A phenylalanine sits in a surface loop of a phosphoesterase from a Syntrophomonadaceae bacterium, an oily ring with a proline and two arginines just after it. That loop and its neighbours form the target site for an 82-residue minibinder.

Target sequence: MRILVLGDTHGRISIVTKVLQQQRFDYMLFTGDFIADAVKISAKLGVKYKGVRGNCDPKTGEEEQIIELDGKRFYIIHGHQYAVKKGYSLLSRRGREVNADAVVCGHTHVSYCKQIDGMWLINPGSPSFPRRSASSYAIVETNGGAIYPNIIEF

Starting binder: QSRAERLRFRIAYVEEAIEEVKMKIRILEMLTFIAGRMGKKELYEYYKYAYWQAIHWLEDLQDILDDLKEMLEEELAKEANQ

In silico complex, binder last:
């Protein structure tokens, strides 16, 4: 399974959708800011998705979600709730509490991808408004009961 | 495109976004004021919330712009030493 991970597009989706238009994805996970962008990206790429609201989204919709993809538990949350700008220790604890195989977050506009105590923590960064990193998104591949996340810079 | 040219593009892109959100902030300020004068409480709270989200996003954009300008200065200093 090939999973697209995006977030923190903040209303600007034309560049990233152009970069991705020649690729195929089985699913998209969207980490918020703005959840409305996920609808537009889903339509342009022909990919179904699950998304959460970010701190800059309206107070409607899901703040967090758990989804099983290819037998793996993905915990999706924007991350401002767990102060991810200060580090990932609080969010990692939450991920373990919900038995996540992978935690997917955003908010920082800085990509991050590490395995912590057997659980992946993945932040795709921002394709539109990165901080000091390059513009980015993430691809998560599932194969043989394993998760293979990669940050893609463009 | 050189790295400096890419940074200049990102700077202009963020500067455009800053001007857009500044306009949105002015509009939301006006809509919040009008809703308050009309006694429309739910609409007032809706616009007030949107106003503060736009303010916070503007602050983030300004921080991003500062980062990009620092990165460009560093890149130009590197090119000058080659």
């Amino acid at each position: 399974m090939r999973i697209l991970v995006l977030g923190d597009t903040h209303g600007r989706i034309s560049i990233v959708t152009k970069v991705l238009q020649q690729q195929r994805f089985d699913y998209m996970l969207f980490t918020g800011d703005f959840i409305a962008d996920a609808v537009k990206i889903s339509a342009k790429l022909g990919v179904k998705y699950k998304g959460v609201r970010g701190n800059c989204d309206p107070k409607t919709g899901e703040e967090e979600q758990i989804i099983e993809l290819d037998g793996k538990r993905f915990y999706i949350i924007h991350g401002h709730q767990y102060a991810v700008k200060k580090g990932y220790s609080l969010l990692s604890r939450r991920g373990r509490e919900v038995n996540a195989d992978a935690v997917v977050c955003g908010h920082t506009h800085v990509s991050y991808c590490k395995q912590i105590d057997g659980m992946w923590l993945i932040n795709p960064g921002s394709p539109s408004f990165p901080r000091r990193s390059a513009s980015s998104y993430a691809i998560v591949e599932t194969n043989g009961g394993a998760i293979y996340p990669n940050i893609i810079e463009f | 495109q050189s790295r400096a040219e890419r940074l200049r593009f990102r700077i202009a892109y963020v500067e455009e976004a800053i001007e857009e959100v500044k306009m949105k902030i002015r509009i939301l300020e006006m809509l919040t004021f009008i809703a308050g004068r009309m006694g429309k409480k739910e609409l007032y709270e809706y616009y007030k919330y949107a106003y503060w989200q736009a303010i916070h996003w503007l602050e983030d954009l300004q921080d991003i712009l500062d980062d990009l300008k620092e990165m460009l200065e560093e890149e130009l200093a590197k090119e000058a030493n080659q």

At the outset, the binder's first helix meets the target's Phe129 and Arg12. Its second helix runs from the target's Asp57 and Lys59, past Phe129, to Arg131 and Arg132. Each step changes the best design so far, called the baseline. All structures and binding outcomes here are computed predictions, untested by experiment.

## Step 1: Tyr49 and Asp60

Problem: Does phenylalanine in place of Tyr49, with asparagine in place of Asp60, enhance binding?

Solution: No, it reduces predicted binding. Phe49 rests against the target's Pro58 and Lys59 but lacks tyrosine's hydrogen bond to the Asp57 backbone. Neutral Asn60 gives up a salt bridge to the target's Lys85. Either loss could be responsible.

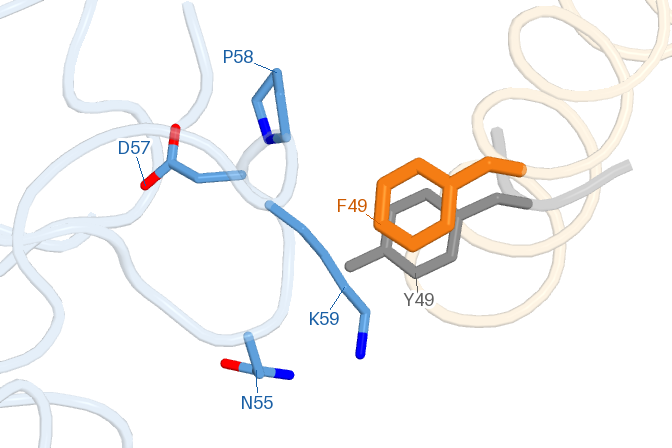
Phenylalanine in place of Tyr49 near target Asp57, Pro58 and Lys59, with the old side chain gray, the new one orange and target residues blue. Dashes in these pictures mark polar contacts in a single prediction; the text counts only contacts that most of the models share.

## Step 2: Leu61

Problem: If the baseline acquires alanine in place of Leu61, which way does binding move?

Solution: Sharply downward, the prediction says. Leu61, on the second helix, lies against the target's Phe129, and alanine is too short to reach it. The binder's Trp57 also loses contact with target His109, suggesting that leucine supports a larger hydrophobic cluster.

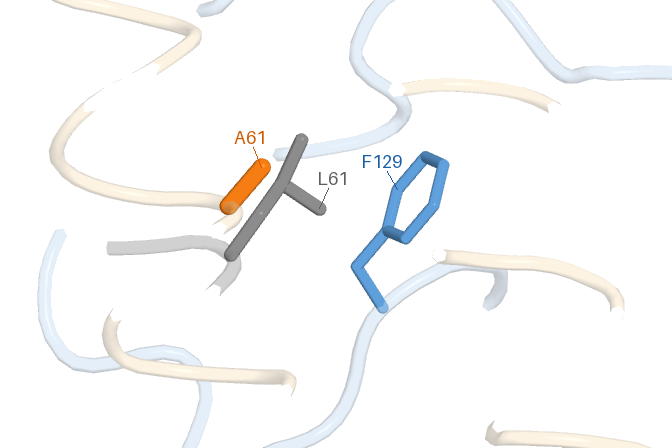
Alanine in place of Leu61, beside target Phe129.

## Step 3: Val14 and Asp60

Problem: With alanine in place of both Val14 and Asp60, does the binder hold more tightly than the baseline?

Solution: No, less tightly, as modelled. Val14 only grazes the target's Phe129, whereas Asp60 pairs with its Lys85, and neither alanine keeps a steady contact. The salt bridge looks like the greater loss, though the changes are not tested separately.

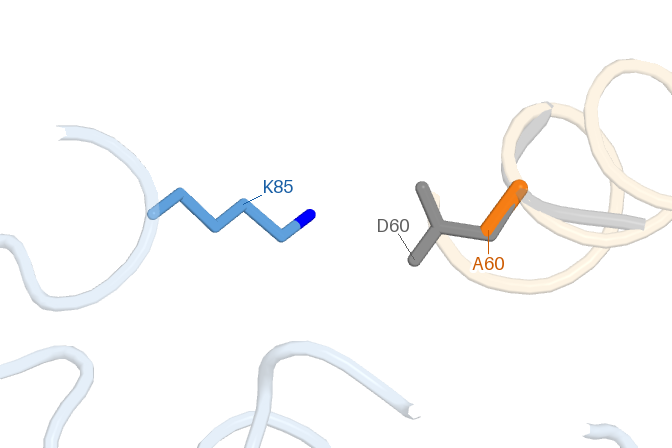
Alanine in place of Asp60, beside target Lys85.

## Step 4: Glu16 and Ile55

Problem: Does aspartate in place of Glu16, with asparagine in place of Ile55, enhance binding?

Solution: Yes, it enhances predicted binding. Glu16 merely brushes the target's Arg12, while the shorter aspartate forms a salt bridge with it. Binder position 55 stays off the interface, but nearby Gln53 gains hydrogen bonds to the backbone of target Asn55 and Asp57. The credit cannot be divided, and both changes join the baseline.

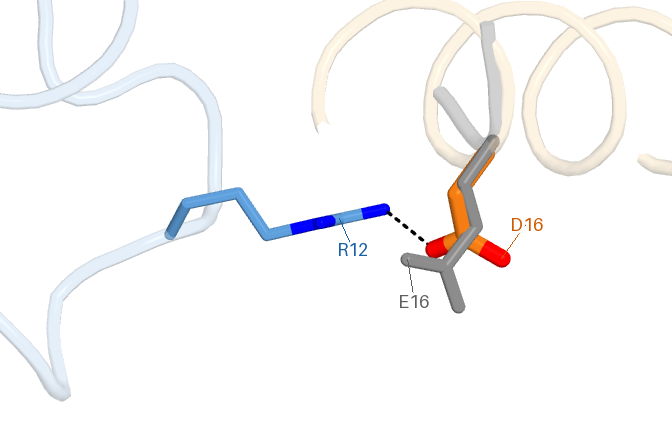
Aspartate in place of Glu16, beside target Arg12.

## Step 5: Arg10 and Ala17

Problem: Suppose the baseline takes lysine in place of Arg10 and aspartate in place of Ala17. Where does binding go?

Solution: Far downward, by prediction. In the baseline, Arg10 skims the target's Pro130 and Ala17 sits against Phe129. The variant cannot be placed reliably on the target, so its contacts are unknown. Forcing a charge against the oily ring is one plausible cause.

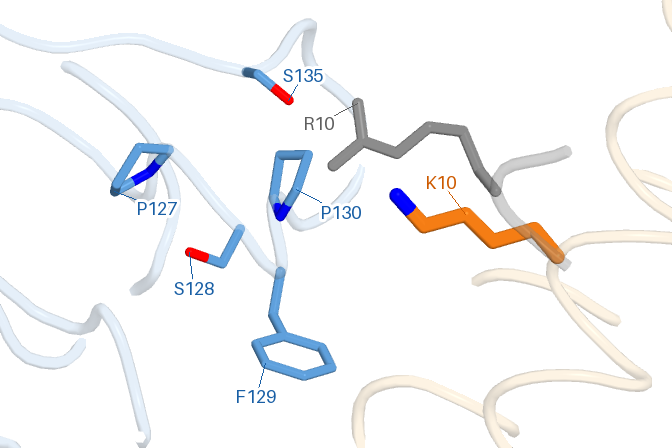
Lysine in place of Arg10, near target Ser128, Phe129 and Pro130.

## Step 6: Met71 and Leu76

Problem: Does a variant with glutamate in place of both Met71 and Leu76 bind more tightly?

Solution: No, it is predicted to bind less tightly. Met71 lies along the target's Arg132, which glutamate hardly touches despite its complementary charge. Binder position 76 has no steady partner either way. Lost packing may explain the drop, though backbone hydrogen bonds also shift elsewhere.

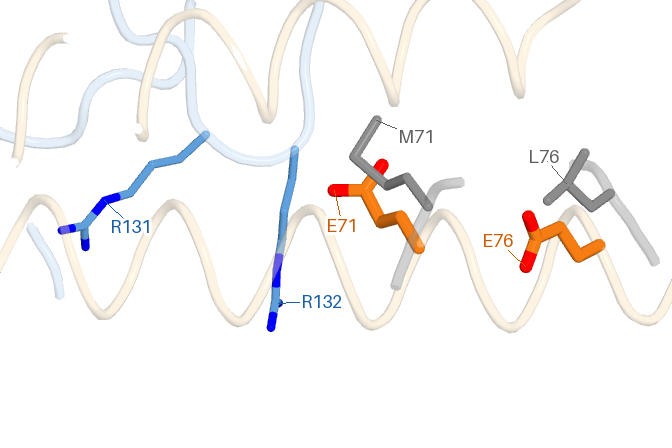
Glutamate in place of Met71 and Leu76, with target Arg131 and Arg132.

## Step 7: Ala17 and Tyr49

Problem: Is binding enhanced by tyrosine in place of Ala17 and glutamine in place of Tyr49?

Solution: No, computed binding falls steeply. Tyr17 keeps contact with target Phe129, reaches Arg12 and hydrogen bonds to the His10 backbone. But the binder's Asp16 loses its salt bridge and Tyr13 leaves target Ile15, which suggests crowding. Gln49 also loosens the contact with target Lys59.

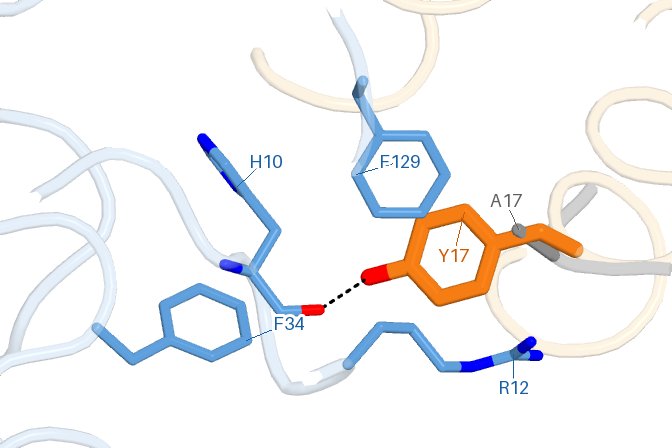
Tyrosine in place of Ala17, among target His10, Arg12, Phe34 and Phe129.

## Step 8: Gln53

Problem: Which direction would binding move with alanine in place of Gln53?

Solution: Upward, according to the prediction. Alanine gives up hydrogen bonds to the backbone of target Asn55 and Asp57 but still touches Cys56. The binder's Tyr46 and Tyr49 now settle against target Pro58, and Tyr49 bonds to the backbone of target Asn55. A smaller side chain probably lets the helix fit this loop better. Ala53 is carried forward.

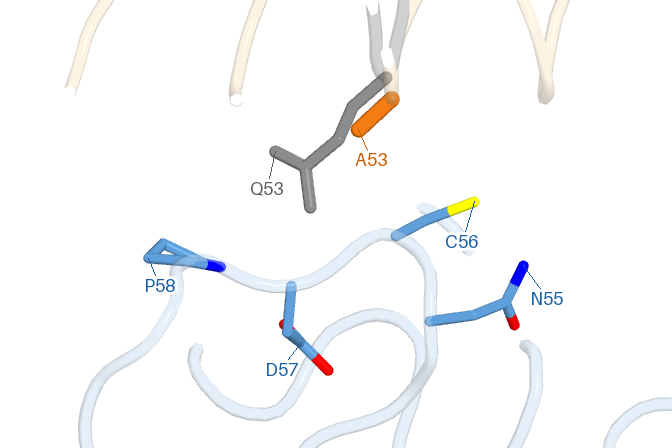
Alanine in place of Gln53, facing target Asn55, Cys56, Asp57 and Pro58.

## Step 9: Trp52

Problem: Does aspartate in place of Trp52 make the binder hold more tightly?

Solution: No, about as tightly, as modelled. Trp52 only brushes the target's Asn55, and aspartate makes no lasting contact. The binder's Tyr46, Tyr49 and His56 each lose an interaction, so the contacts do not fully explain the tie. Trp52 stays.

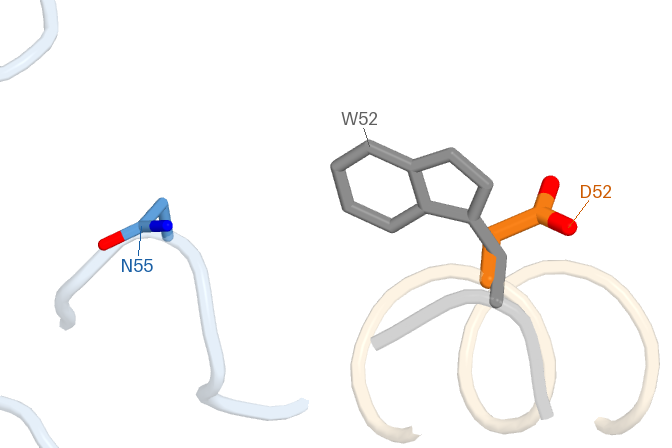
Aspartate in place of Trp52, near target Asn55.

## Step 10: Tyr47 and His56

Problem: Does phenylalanine in place of Tyr47, with asparagine in place of His56, enhance binding?

Solution: Yes, predicted binding improves. His56 hydrogen bonds to the target's Asn55, and the compact amide replacing it bonds to that residue's backbone. The binder's Trp57 gains contact with target Cys56, while Arg10 switches a backbone partner and Tyr49 loses one. Position 47 has no steady target contact but could contribute indirectly. Both changes enter the baseline.

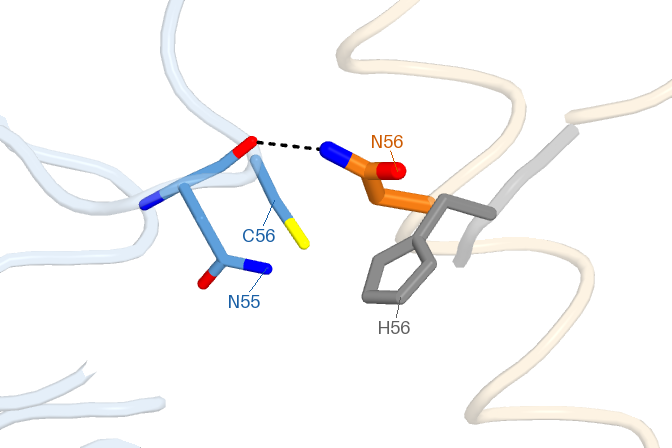
Asparagine in place of His56, beside target Asn55 and Cys56.

## Step 11: Arg10 and Asp67

Problem: If phenylalanine goes in place of Arg10 and serine in place of Asp67, which way does binding move?

Solution: Downward, as computed. Phe10 leans on the target's Pro130 but cannot supply arginine's hydrogen bonds to the Pro130 and Arg131 backbone. Ser67 loses the salt bridge to target Arg131 and the contact with Arg132. The binder's Glu70, Met71 and Glu74 release Arg132 too, as though this end of the helix has come loose.

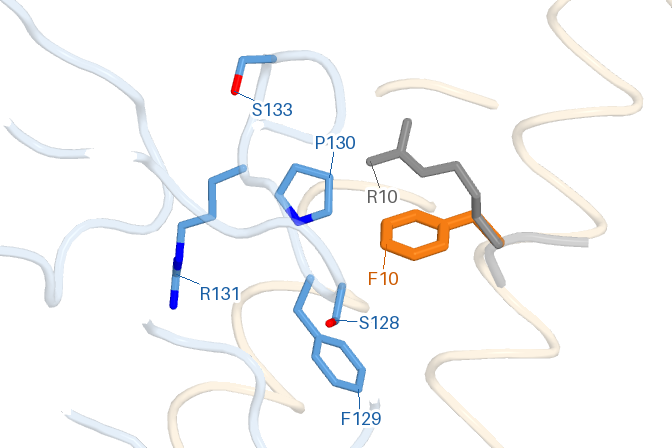
Phenylalanine in place of Arg10, near target Pro130, Arg131 and Ser133.

## Step 12: Ala17

Problem: Does the variant with glycine in place of Ala17 bind more tightly than the baseline?

Solution: No, it is expected to bind about as tightly. Glycine loses alanine's contact with target Phe129 and only skims Arg12, so the methyl group apparently adds little. The baseline keeps Ala17.

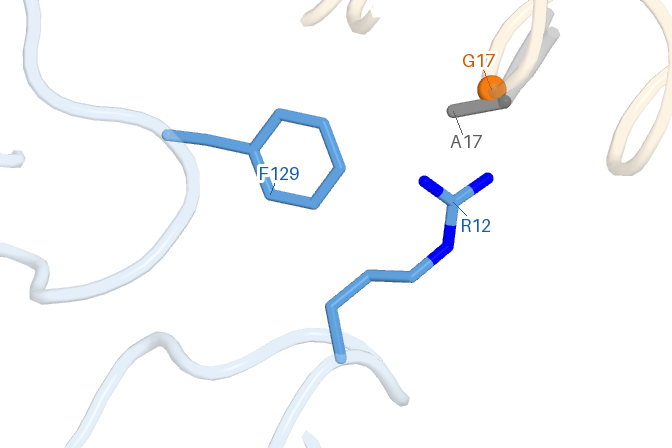
Glycine in place of Ala17, near target Arg12 and Phe129.

## Step 13: Tyr13 and Glu73

Problem: Do histidine in place of Tyr13 and alanine in place of Glu73 enhance binding?

Solution: No, predicted binding is essentially unaltered. Histidine drops tyrosine's contact with target Arg12 but keeps Phe129, so a smaller ring seems sufficient. Binder position 73 is off the interface before and after. Neither change is kept.

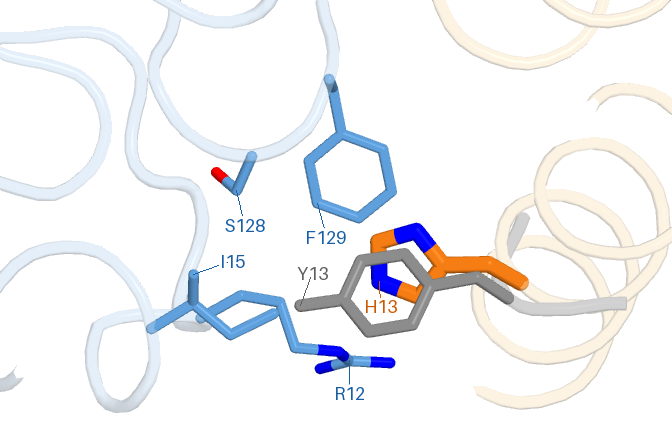
Histidine in place of Tyr13, among target Arg12, Ile15 and Phe129.

## Step 14: Tyr49 and Asp67

Problem: Where would binding go with phenylalanine in place of Tyr49 and methionine in place of Asp67?

Solution: Downward, in the prediction. Methionine lies against the target's Arg131 and Arg132 but cannot form aspartate's salt bridge. The binder's Asp60 pairs with Arg131 instead, abandoning target Lys85. Position 49 keeps target Pro58 while trading Lys59 for Asp57, and the binder's Asn56 loses its hydrogen bond. Either change could be at fault.

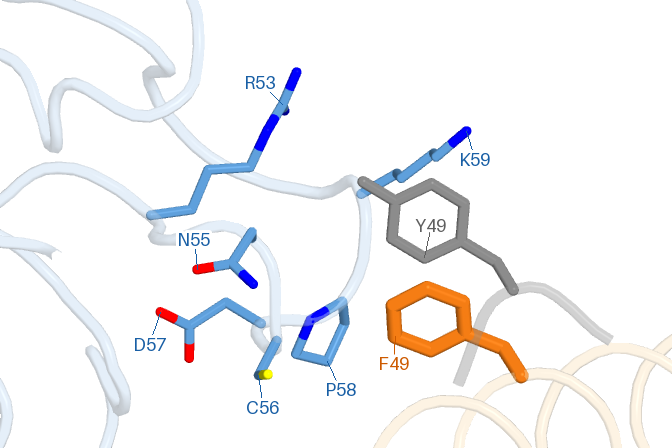
Phenylalanine in place of Tyr49, along the target loop from Asn55 to Lys59.

## Step 15: Tyr46 and Ala53

Problem: With glutamate in place of Tyr46 and tyrosine in place of Ala53, does the binder hold more tightly?

Solution: No, far less tightly, as modelled. Glu46 loses the packing against target Pro58. Tyr53 reaches beyond the target's Cys56 to Asp57 and Pro58, but its bulk may prop the helix away from the loop. That would fit step 8, although Glu46 may share the blame.

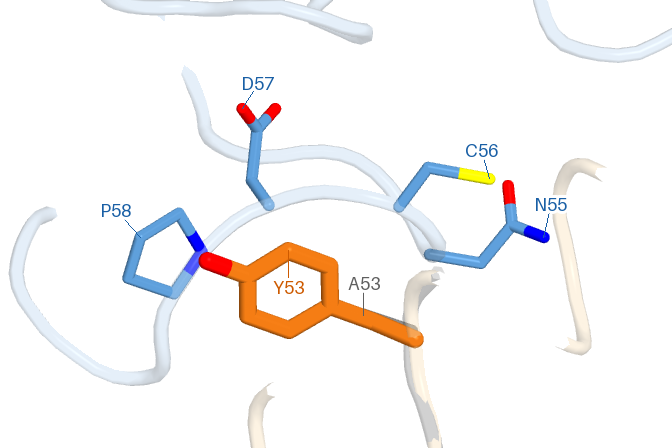
Tyrosine in place of Ala53, facing target Cys56, Asp57 and Pro58.

## Step 16: Arg10

Problem: Does aspartate in place of Arg10 enhance binding?

Solution: No, it reduces computed binding. The hydrogen bonds to the backbone of target Pro130 and Arg131 vanish, and Asp10 pairs with target Arg12. The binder's Asp16 and Glu20 lose their bridges to that arginine, and Ala17 leaves target Phe129. The added acid seems to compete for a partner already taken.

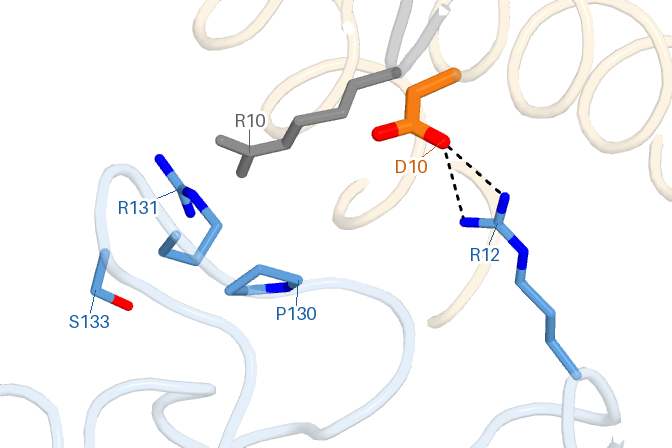
Aspartate in place of Arg10, with target Arg12, Pro130 and Arg131.

## Step 17: Ala53

Problem: If the baseline acquires glycine in place of Ala53, which direction does binding move?

Solution: Probably nowhere, as the prediction stays flat. Alanine rests on the target's Cys56, while glycine only grazes Asn55 and Cys56. Being small appears to matter more here than the contact itself. Ala53 stays.

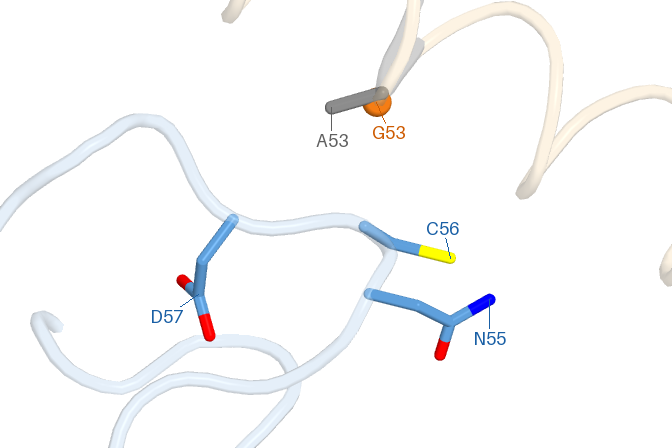
Glycine in place of Ala53, facing target Asn55, Cys56 and Asp57.

## What this target wants

The best design comes from step 10 and carries Asp16, Phe47, Ala53, Asn55 and Asn56. It is predicted to bind far better than the starting binder, with a confidently modelled interface.

Final binder: QSRAERLRFRIAYVEDAIEEVKMKIRILEMLTFIAGRMGKKELYEYFKYAYWAANNWLEDLQDILDDLKEMLEEELAKEANQ

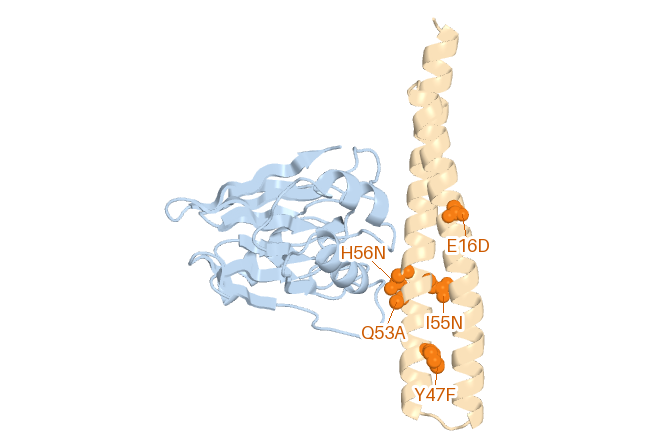
The final complex, with the target pale blue, the binder pale orange and side chains that differ from the start as orange spheres.

The predictions favor a hydrophobic cradle for the target's Phe129, built from the binder's Tyr13, Val14, Ala17, Trp57 and Leu61. The evidence is clearest for Leu61, where alanine alone is very costly. Position 13 appears to accept a smaller ring, and position 17 does well with alanine or glycine.

Against the target's loop from Asn55 to Lys59, they favor a small residue at binder position 53. The best design surrounds it with tyrosines at 46 and 49 and a backbone-binding asparagine at 56, though those positions are only varied in paired changes.

Around the edges, the favored binder matches charges: Asp16 and Glu20 meet target Arg12, Asp60 meets Lys85, Asp67 meets Arg131, and Glu70 and Glu74 meet Arg132, with Met71 packed alongside. The binder's Arg10 donates hydrogen bonds to the target backbone, and every variant that replaces it fares worse.

The predictions argue against trimming Leu61 or placing an acid at position 10. Less directly, they discourage bulk at 17 or 53, charge at 17, and removing the acids at 60 and 67. They favor a new contact only when the rest of the interface still fits around it.